User: The target is large ribosomal subunit protein uL23, from bacteria.

Target sequence: MKDPRTIILKPVISEKAMMLKEKNNQVTFWVAPDANKIEIKKAVETLFDVKVEKVQTIRVKGKPKRMGRFEGRRPLRKKAIVRLAPGHNIEIFEAV

Starting nanobody, numbered sequentially: QVQLQESGGGLVQPGGSLRLSCAASGFTFSDYVMSWVRQAPGEGREWVSDIAGRTGSTFYADSVKGRFTIARDNVKNTLYLLMDSLKSDDTAVYYCARLSKKITADFEYFDHWGQGTQVTVSS

Folding the sequences together gives this model.
């Protein structure tokens, strides 16, 4: 497999993401845009010593550039919502 | 004080085998995902394999899958890499590394590294 650290980029830390974790044992990550659900599952299991039940992916468009001639968007990003098996958890800390 | 010390490197002919060891101390070894990472001369570091502490799950880079076996002994606090069917492309310094359990917006994946052990596969 590819290096899991190139697949799982960083945690998503937001009120919605924390609610999903609390209610559904779902952890949200920013992932490589070209990563598929199988790669993401394996990467999370490797990195965090857990079993994964399900992966959902969401493509996120970059924000439009606001100034005149700059009609592009920032690169596409991808989120993954990862449901952990019962008895498994990933602790996410808000850092300063 | 976290310490990781690799050993078992050496010179071997293509097709040969080696077993690397990494002695761990200063932390609860069984709580951590452990990794082997290698670096060939003039190149960046390349991930080789991971082994989970709790689940025991193992994962391999495509370049070594089927030839290398990662293992751990949580009683002896020792990580192993069994390398078979060695190729010249496997020549590198092999590092034992510990994955961080502190997950923040700015986390680093590896929080401690060993000194490395040289593996040389000469034709």
């Amino acid at each position: 497999m590819k290096d899991p650290r190139t697949i799982i980029l960083k945690p998503v830390i937001s009120e919605k993401a924390m609610m999903l974790k609390e209610k559904n044992n779902q952890v949200t990550f920013w992932v490589a845009p070209d990563a598929n659900k199988i790669e993401i599952k394996k990467a999370v299991e490797t990195l965090f010593d857990v079993k994964v039940e399900k992966v959902q992916t969401i493509r996120v468009k970059g924000k439009p550039k606001r100034m005149g001639r700059f009609e592009g968007r920032r690169p596409l990003r991808k989120k993954a919502i990862v449901r952990l098996a019962p008895g498994h958890n990933i602790e996410i800390f808000e850092a300063v | 004080q976290v310490q990781l010390q690799e050993s078992g490197g050496g010179l071997v002919q293509p097709g040969g085998s080696l077993r690397l060891s990494c002695a761990a101390s200063g932390f609860t070894f069984s709580d951590y995902v452990m990794s082997w990472v290698r670096q060939a001369p003039g190149e960046g570091r390349e991930w080789v394999s991971d082994i989970a502490g709790r689940t025991g799950s193992t994962f391999y880079a495509d370049s070594v899958k089927g030839r290398f076996t990662i293992a751990r002994d949580n009683v002896k606090n020792t990580l192993y890499l069994l390398m078979d069917s060695l190729k010249s492309d496997d020549t590198a310094v092999y590092y034992c590394a510990r994955l961080s359990k502190k997950i923040t917006a700015d986390f680093e994946y590896f929080d401690h590294w060993g000194q490395g052990t040289q593996v040389t596969v000469s034709s």

Every structure and binding effect described here is computed, not measured.

The binder's Phe110, in CDR3, rests against target Arg5. What does F110N do?

Reply: Predicted binding is about the same, so the starting design remains the incumbent. Asn110 only grazes target Arg5, suggesting that the ring contributes little.

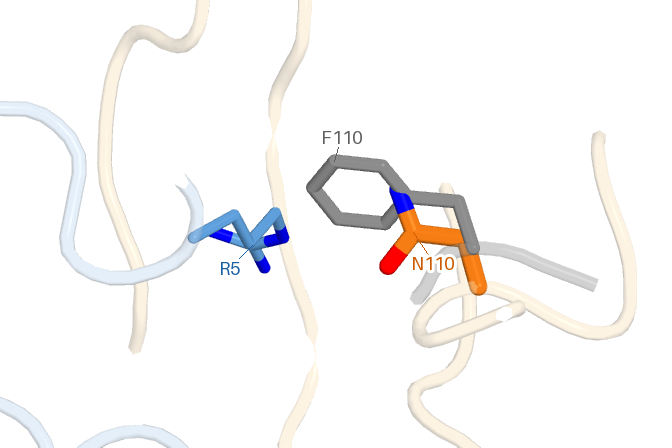
F110N beside target Arg5, with the old side chain gray, the new one orange and the target blue. Here and below, any dashes link polar atoms that lie close in one sampled model; the text follows the consensus of the predictions, so the two can differ.

User: Asp50 in CDR2 forms a salt bridge with target Arg5 and touches Thr46. What about D50W?

Reply: The mutant scores far below the incumbent. No reliable pose emerges, but tryptophan probably both removes the charge pairing and crowds the site.

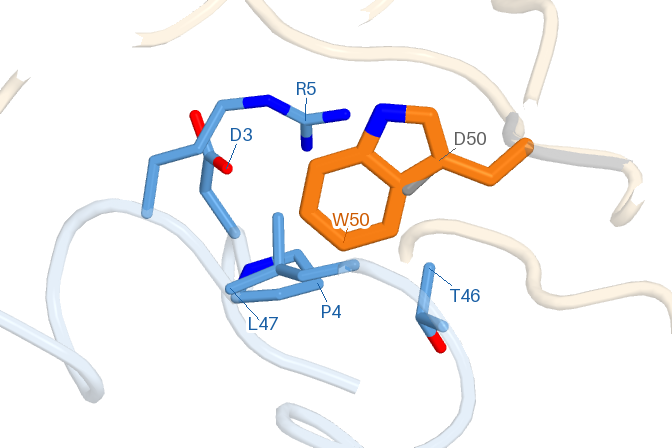
D50W laid onto the earlier pose, with target Asp3, Pro4, Arg5, Thr46 and Leu47.

User: Phe107 in CDR3 touches target Pro11. How does F107W fare?

Reply: It is predicted to improve binding and joins the incumbent. Trp107 reaches target Ile8, Lys10, Pro11 and Phe48, so the larger ring likely covers this mostly nonpolar patch better. Binder Tyr109 leaves target Leu47 but gains hydrogen bonds to the backbone of Arg5 and Leu9.

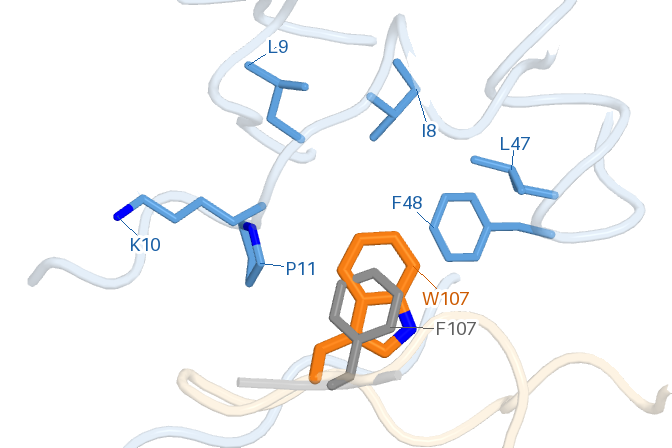
F107W with target Ile8, Lys10, Pro11 and Phe48.

User: Tyr109 in CDR3 now lies against target Arg5 and hydrogen-bonds to the backbone of Arg5, Ile8 and Leu9. And Y109R?

Reply: Predicted binding is weaker. Arg109 keeps those bonds and adds packing on target Leu9, but binder Trp107 loses target Ile8 and Lys10. The tyrosine ring may help organize the loop.

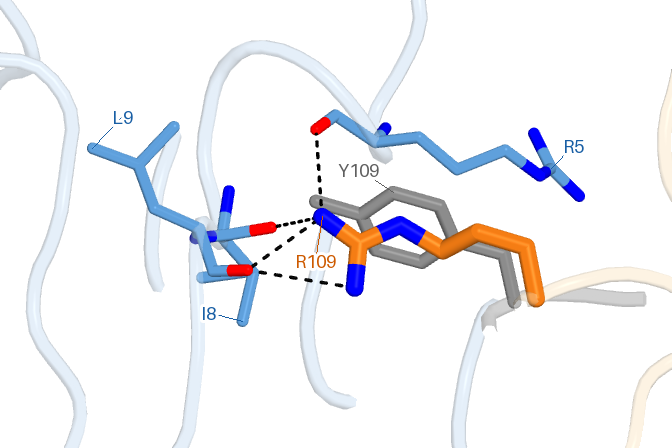
Y109R with target Arg5, Ile8 and Leu9.

User: Leu99 in CDR3 contacts target Arg5 and Leu47. What happens with L99Y?

Reply: It scores below the incumbent. Tyr99 retains only target Leu47, and binder Asp50 loses its salt bridge to target Arg5, perhaps because the bulky ring disturbs that pairing.

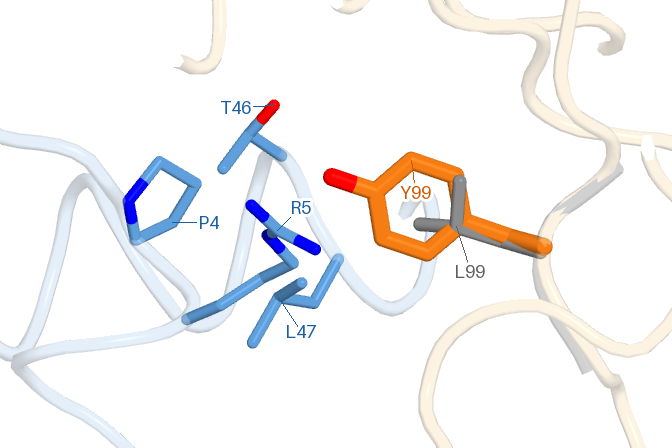
L99Y with target Pro4, Arg5, Thr46 and Leu47.

User: Arg54 in CDR2 holds target Asp49 through hydrogen bonds and a salt bridge. What does R54N change?

Reply: The mutant scores about level with the incumbent, so arginine stays. Asn54 bonds to target Asp49 through both backbone and side chain, which suggests the positive charge is dispensable.

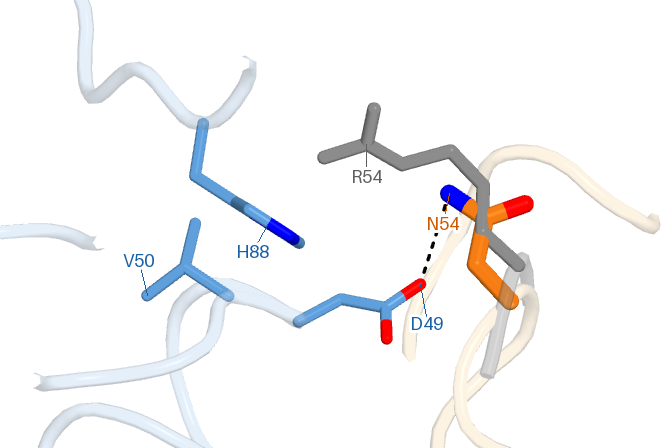
R54N with target Asp49, Val50 and His88.

User: How about L99I, at the leucine touching target Arg5 and Leu47?

Reply: This is expected to be a weaker binder. Ile99 keeps target Leu47 but misses Arg5. Both side chains are hydrophobic and equally large, so branching nearer the backbone seems to fit less well.

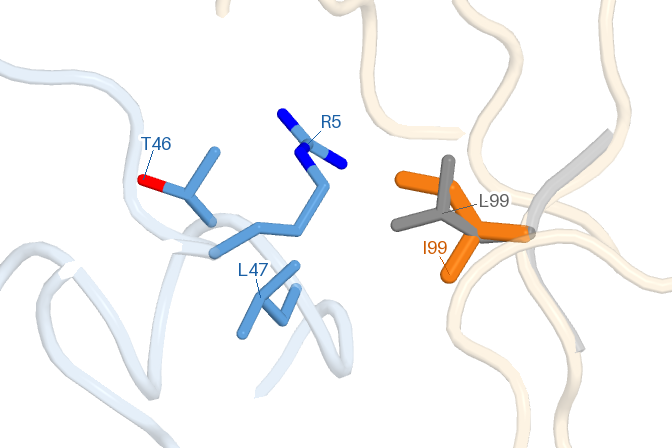
L99I with target Arg5, Thr46 and Leu47.

User: And L99D, putting an acid where leucine meets those same residues?

Reply: Predicted binding is far weaker. The binder's placement is too uncertain to read contacts from. Burying a charge beside target Leu47 plausibly costs more than any attraction to Arg5 repays.

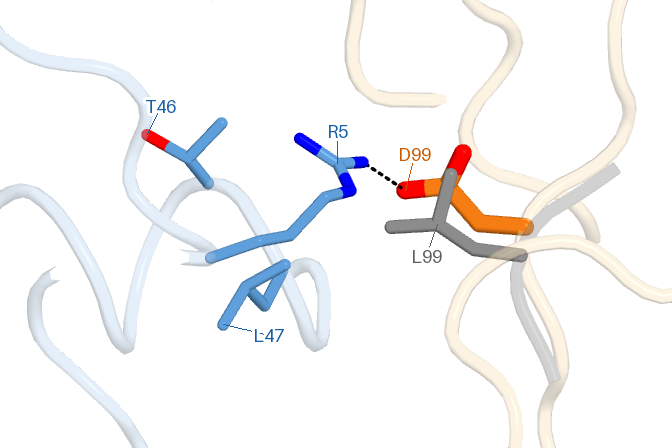
L99D with target Arg5, Thr46 and Leu47.

User: Val33 in CDR1 sits against target Asp49. What follows from V33T?

Reply: The mutation is predicted to impair binding. Thr33 hydrogen-bonds to the backbone of target Thr46, while binder Ala52 and Thr55 lose their hold on target Asp49. Despite threonine's similar shape, its hydroxyl may unsettle the neighboring contacts.

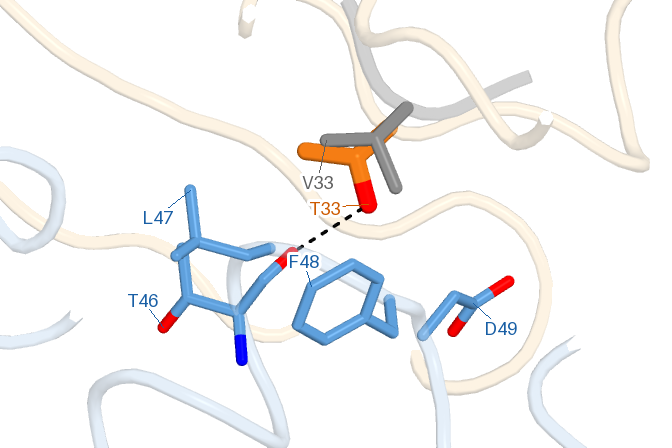
V33T with target Thr46, Leu47, Phe48 and Asp49.

User: Binder Trp107 covers target Ile8, Lys10, Pro11 and Phe48. What about W107D?

Reply: It scores far below the incumbent. Asp107 makes no lasting contact, and binder Ile103 loses target Pro11 and its backbone bond to Phe93. A small acid presumably cannot replace the ring's broad nonpolar surface.

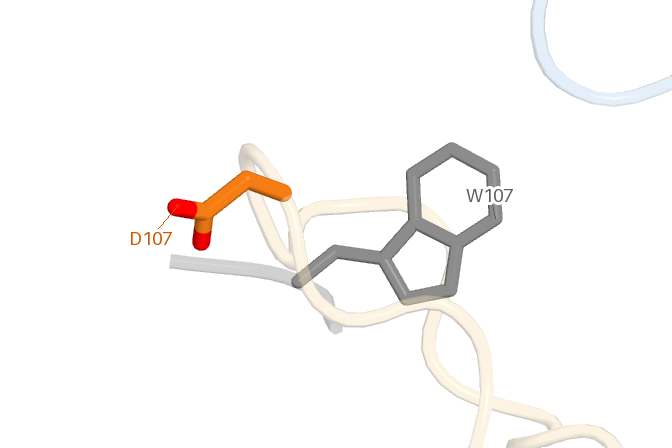
W107D, with the old binder laid onto the new pose.

User: Binder Tyr109 bonds to the target backbone at Arg5, Ile8 and Leu9. How does Y109D compare?

Reply: A much weaker binder is expected. Asp109 still touches target Arg5, but those bonds disappear. Aspartate is probably too short, and unlike tyrosine or arginine, its side chain cannot donate hydrogen bonds.

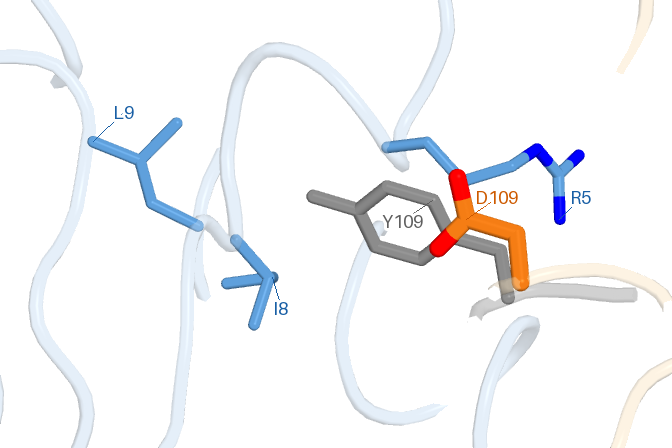
Y109D with target Arg5, Ile8 and Leu9.

User: Thr55 in CDR2 uses its backbone and side chain to hydrogen-bond with target Asp49. What does T55K do?

Reply: It is predicted to impair binding severely. Lys55 finds no stable partner, and binder Gly53 also loses its bond to target Asp49. A short hydroxyl-bearing side chain seems to suit this acid better than a long, oppositely charged one.

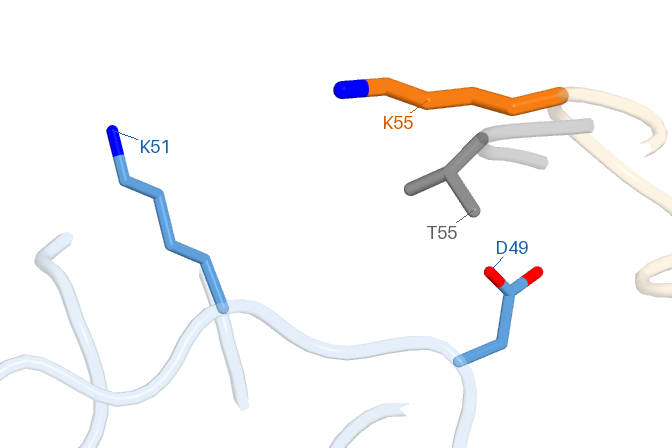
T55K with target Asp49 and Lys51.

User: What about Y109A, which removes the side chain bonding to target Arg5, Ile8 and Leu9?

Reply: Predicted binding is much weaker. Ala109 keeps only packing on target Arg5, the binder shifts, and its Ile103 loses the backbone bond to target Phe93. This supports a role for tyrosine in anchoring CDR3.

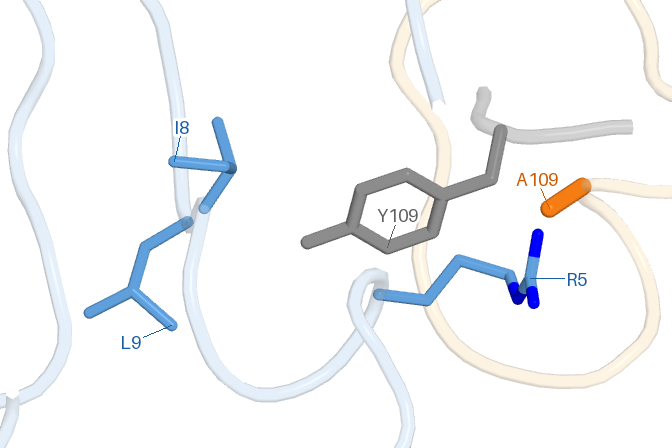
Y109A with target Arg5, Ile8 and Leu9.

User: Phe59 in CDR2 rests on target Met1 and Thr46. And F59Y?

Reply: Predicted binding is essentially unchanged, and the incumbent stays. Tyr59 touches the same residues, so the added hydroxyl apparently offers little.

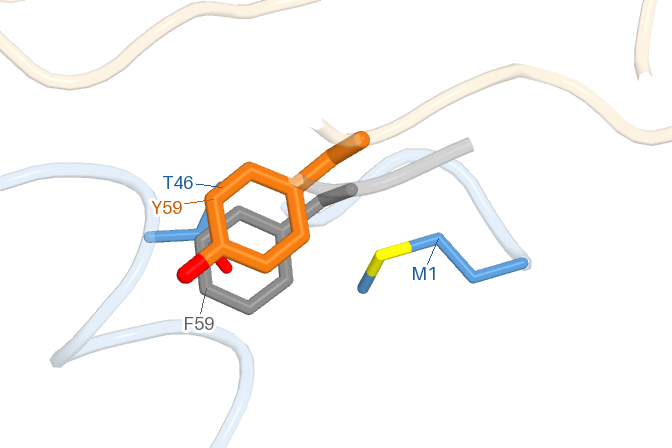
F59Y with target Met1 and Thr46.

User: How does F59Q fare against those same two target residues?

Reply: It scores above the incumbent and replaces it. Gln59 keeps both contacts and adds target Lys42. Binder Ser57 gains a hydrogen bond to target Thr46, and binder Thr55 settles against target Asp49 and Val50, though some contacts fade, including binder Leu99 with target Arg5. A slimmer, flexible side chain may let CDR2 sit closer.

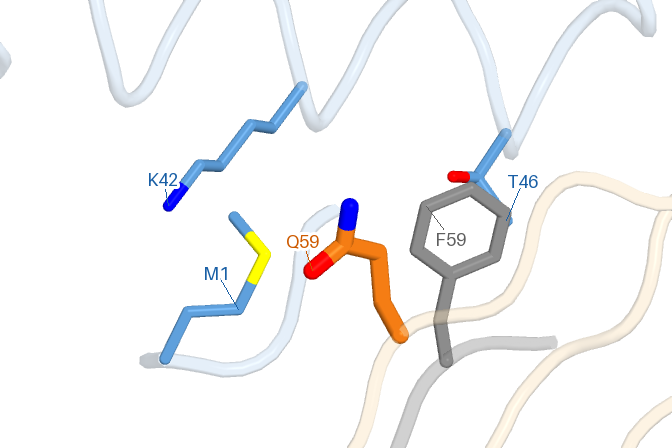
F59Q with target Met1, Lys42 and Thr46.

User: With binder Gln59 touching target Met1, Lys42 and Thr46, what does Q59W do?

Reply: The mutant is expected to be a weaker binder. Trp59 hydrogen-bonds to target Thr46 but loses Lys42, and binder Thr55 lets go of target Asp49. Bulk here likely displaces the loop.

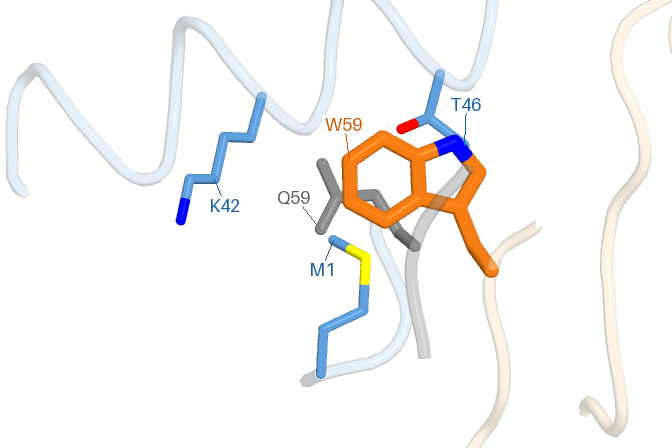
Q59W with target Met1, Lys42 and Thr46.

User: Binder Val33 now only brushes target Thr46, Leu47 and Asp49. What happens with V33N?

Reply: It scores far below the incumbent. Asn33 bonds to the backbone of target Leu47, but binder Gly53 and Ser57 lose their bonds to target Asp49 and Thr46, respectively. As with threonine, a new polar contact appears to come at CDR2's expense.

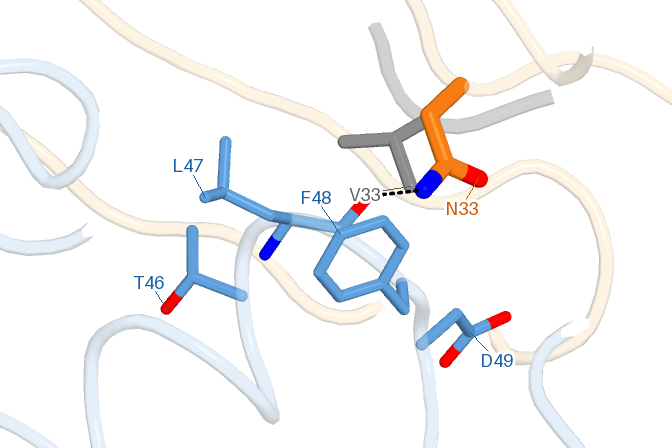
V33N with target Thr46, Leu47, Phe48 and Asp49.

User: Binder Thr55 bonds to target Asp49 and nestles against it and Val50. How about T55Q?

Reply: Predicted binding is far weaker. Gln55 merely skims target Asp49 and His88, and binder Ser57 loses its bond to target Thr46. Like lysine, glutamine is probably too long for this turn.

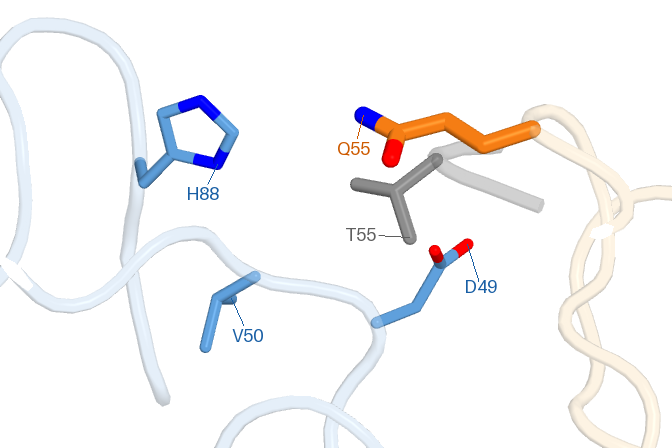
T55Q with target Asp49, Val50 and His88.

User: Binder Arg54 now holds target Asp49 only through its own backbone. What does R54I do?

Reply: It is predicted to improve binding and is kept. Ile54 preserves the backbone bond and presses against target Asp49, which binder Val33 also regains. Since asparagine makes little difference here, the gain probably comes from packing rather than from removing the charge.

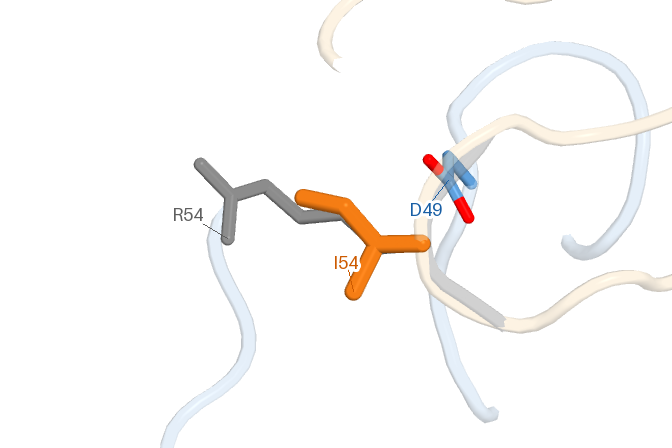
R54I with target Asp49.

User: Which design is best overall?

Reply: The one carrying R54I, F59Q and F107W, which scores far above the start and has a confidently predicted interface.

Its sequence: QVQLQESGGGLVQPGGSLRLSCAASGFTFSDYVMSWVRQAPGEGREWVSDIAGITGSTQYADSVKGRFTIARDNVKNTLYLLMDSLKSDDTAVYYCARLSKKITADWEYFDHWGQGTQVTVSS

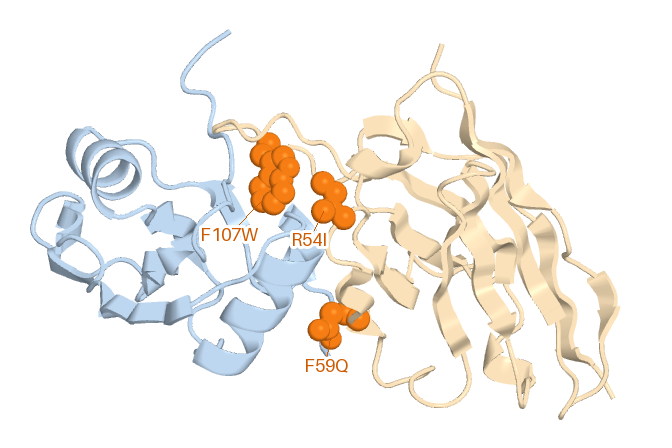
The final complex, with the target pale blue, the binder pale orange and the mutated side chains as orange spheres.

User: What does this target want from a binder?

Reply: In CDR3, the predictions favor tyrosine at 109, bonding to the backbone of target Arg5, Ile8 and Leu9, and leucine at 99 against target Leu47. They also favor tryptophan at 107, although its only clear contact in the final model is target Phe48. In CDR2, they favor Asp50 paired with target Arg5, Ile54 and compact Thr55 at target Asp49, and glutamine over an aromatic ring at 59.

Binder Trp47 covers the target's N-terminus and binder Ile103 pairs with target Phe93 through the backbone, but neither is varied, so their preferences are unknown. Binder position 110 tolerates asparagine.

The predictions argue against aspartate at binder positions 99, 107 and 109, a bulky ring at 50 or 99, long side chains at 55, and polar replacements for Val33. An added hydrogen bond is not expected to help when it costs CDR2 its existing hold on target Asp49.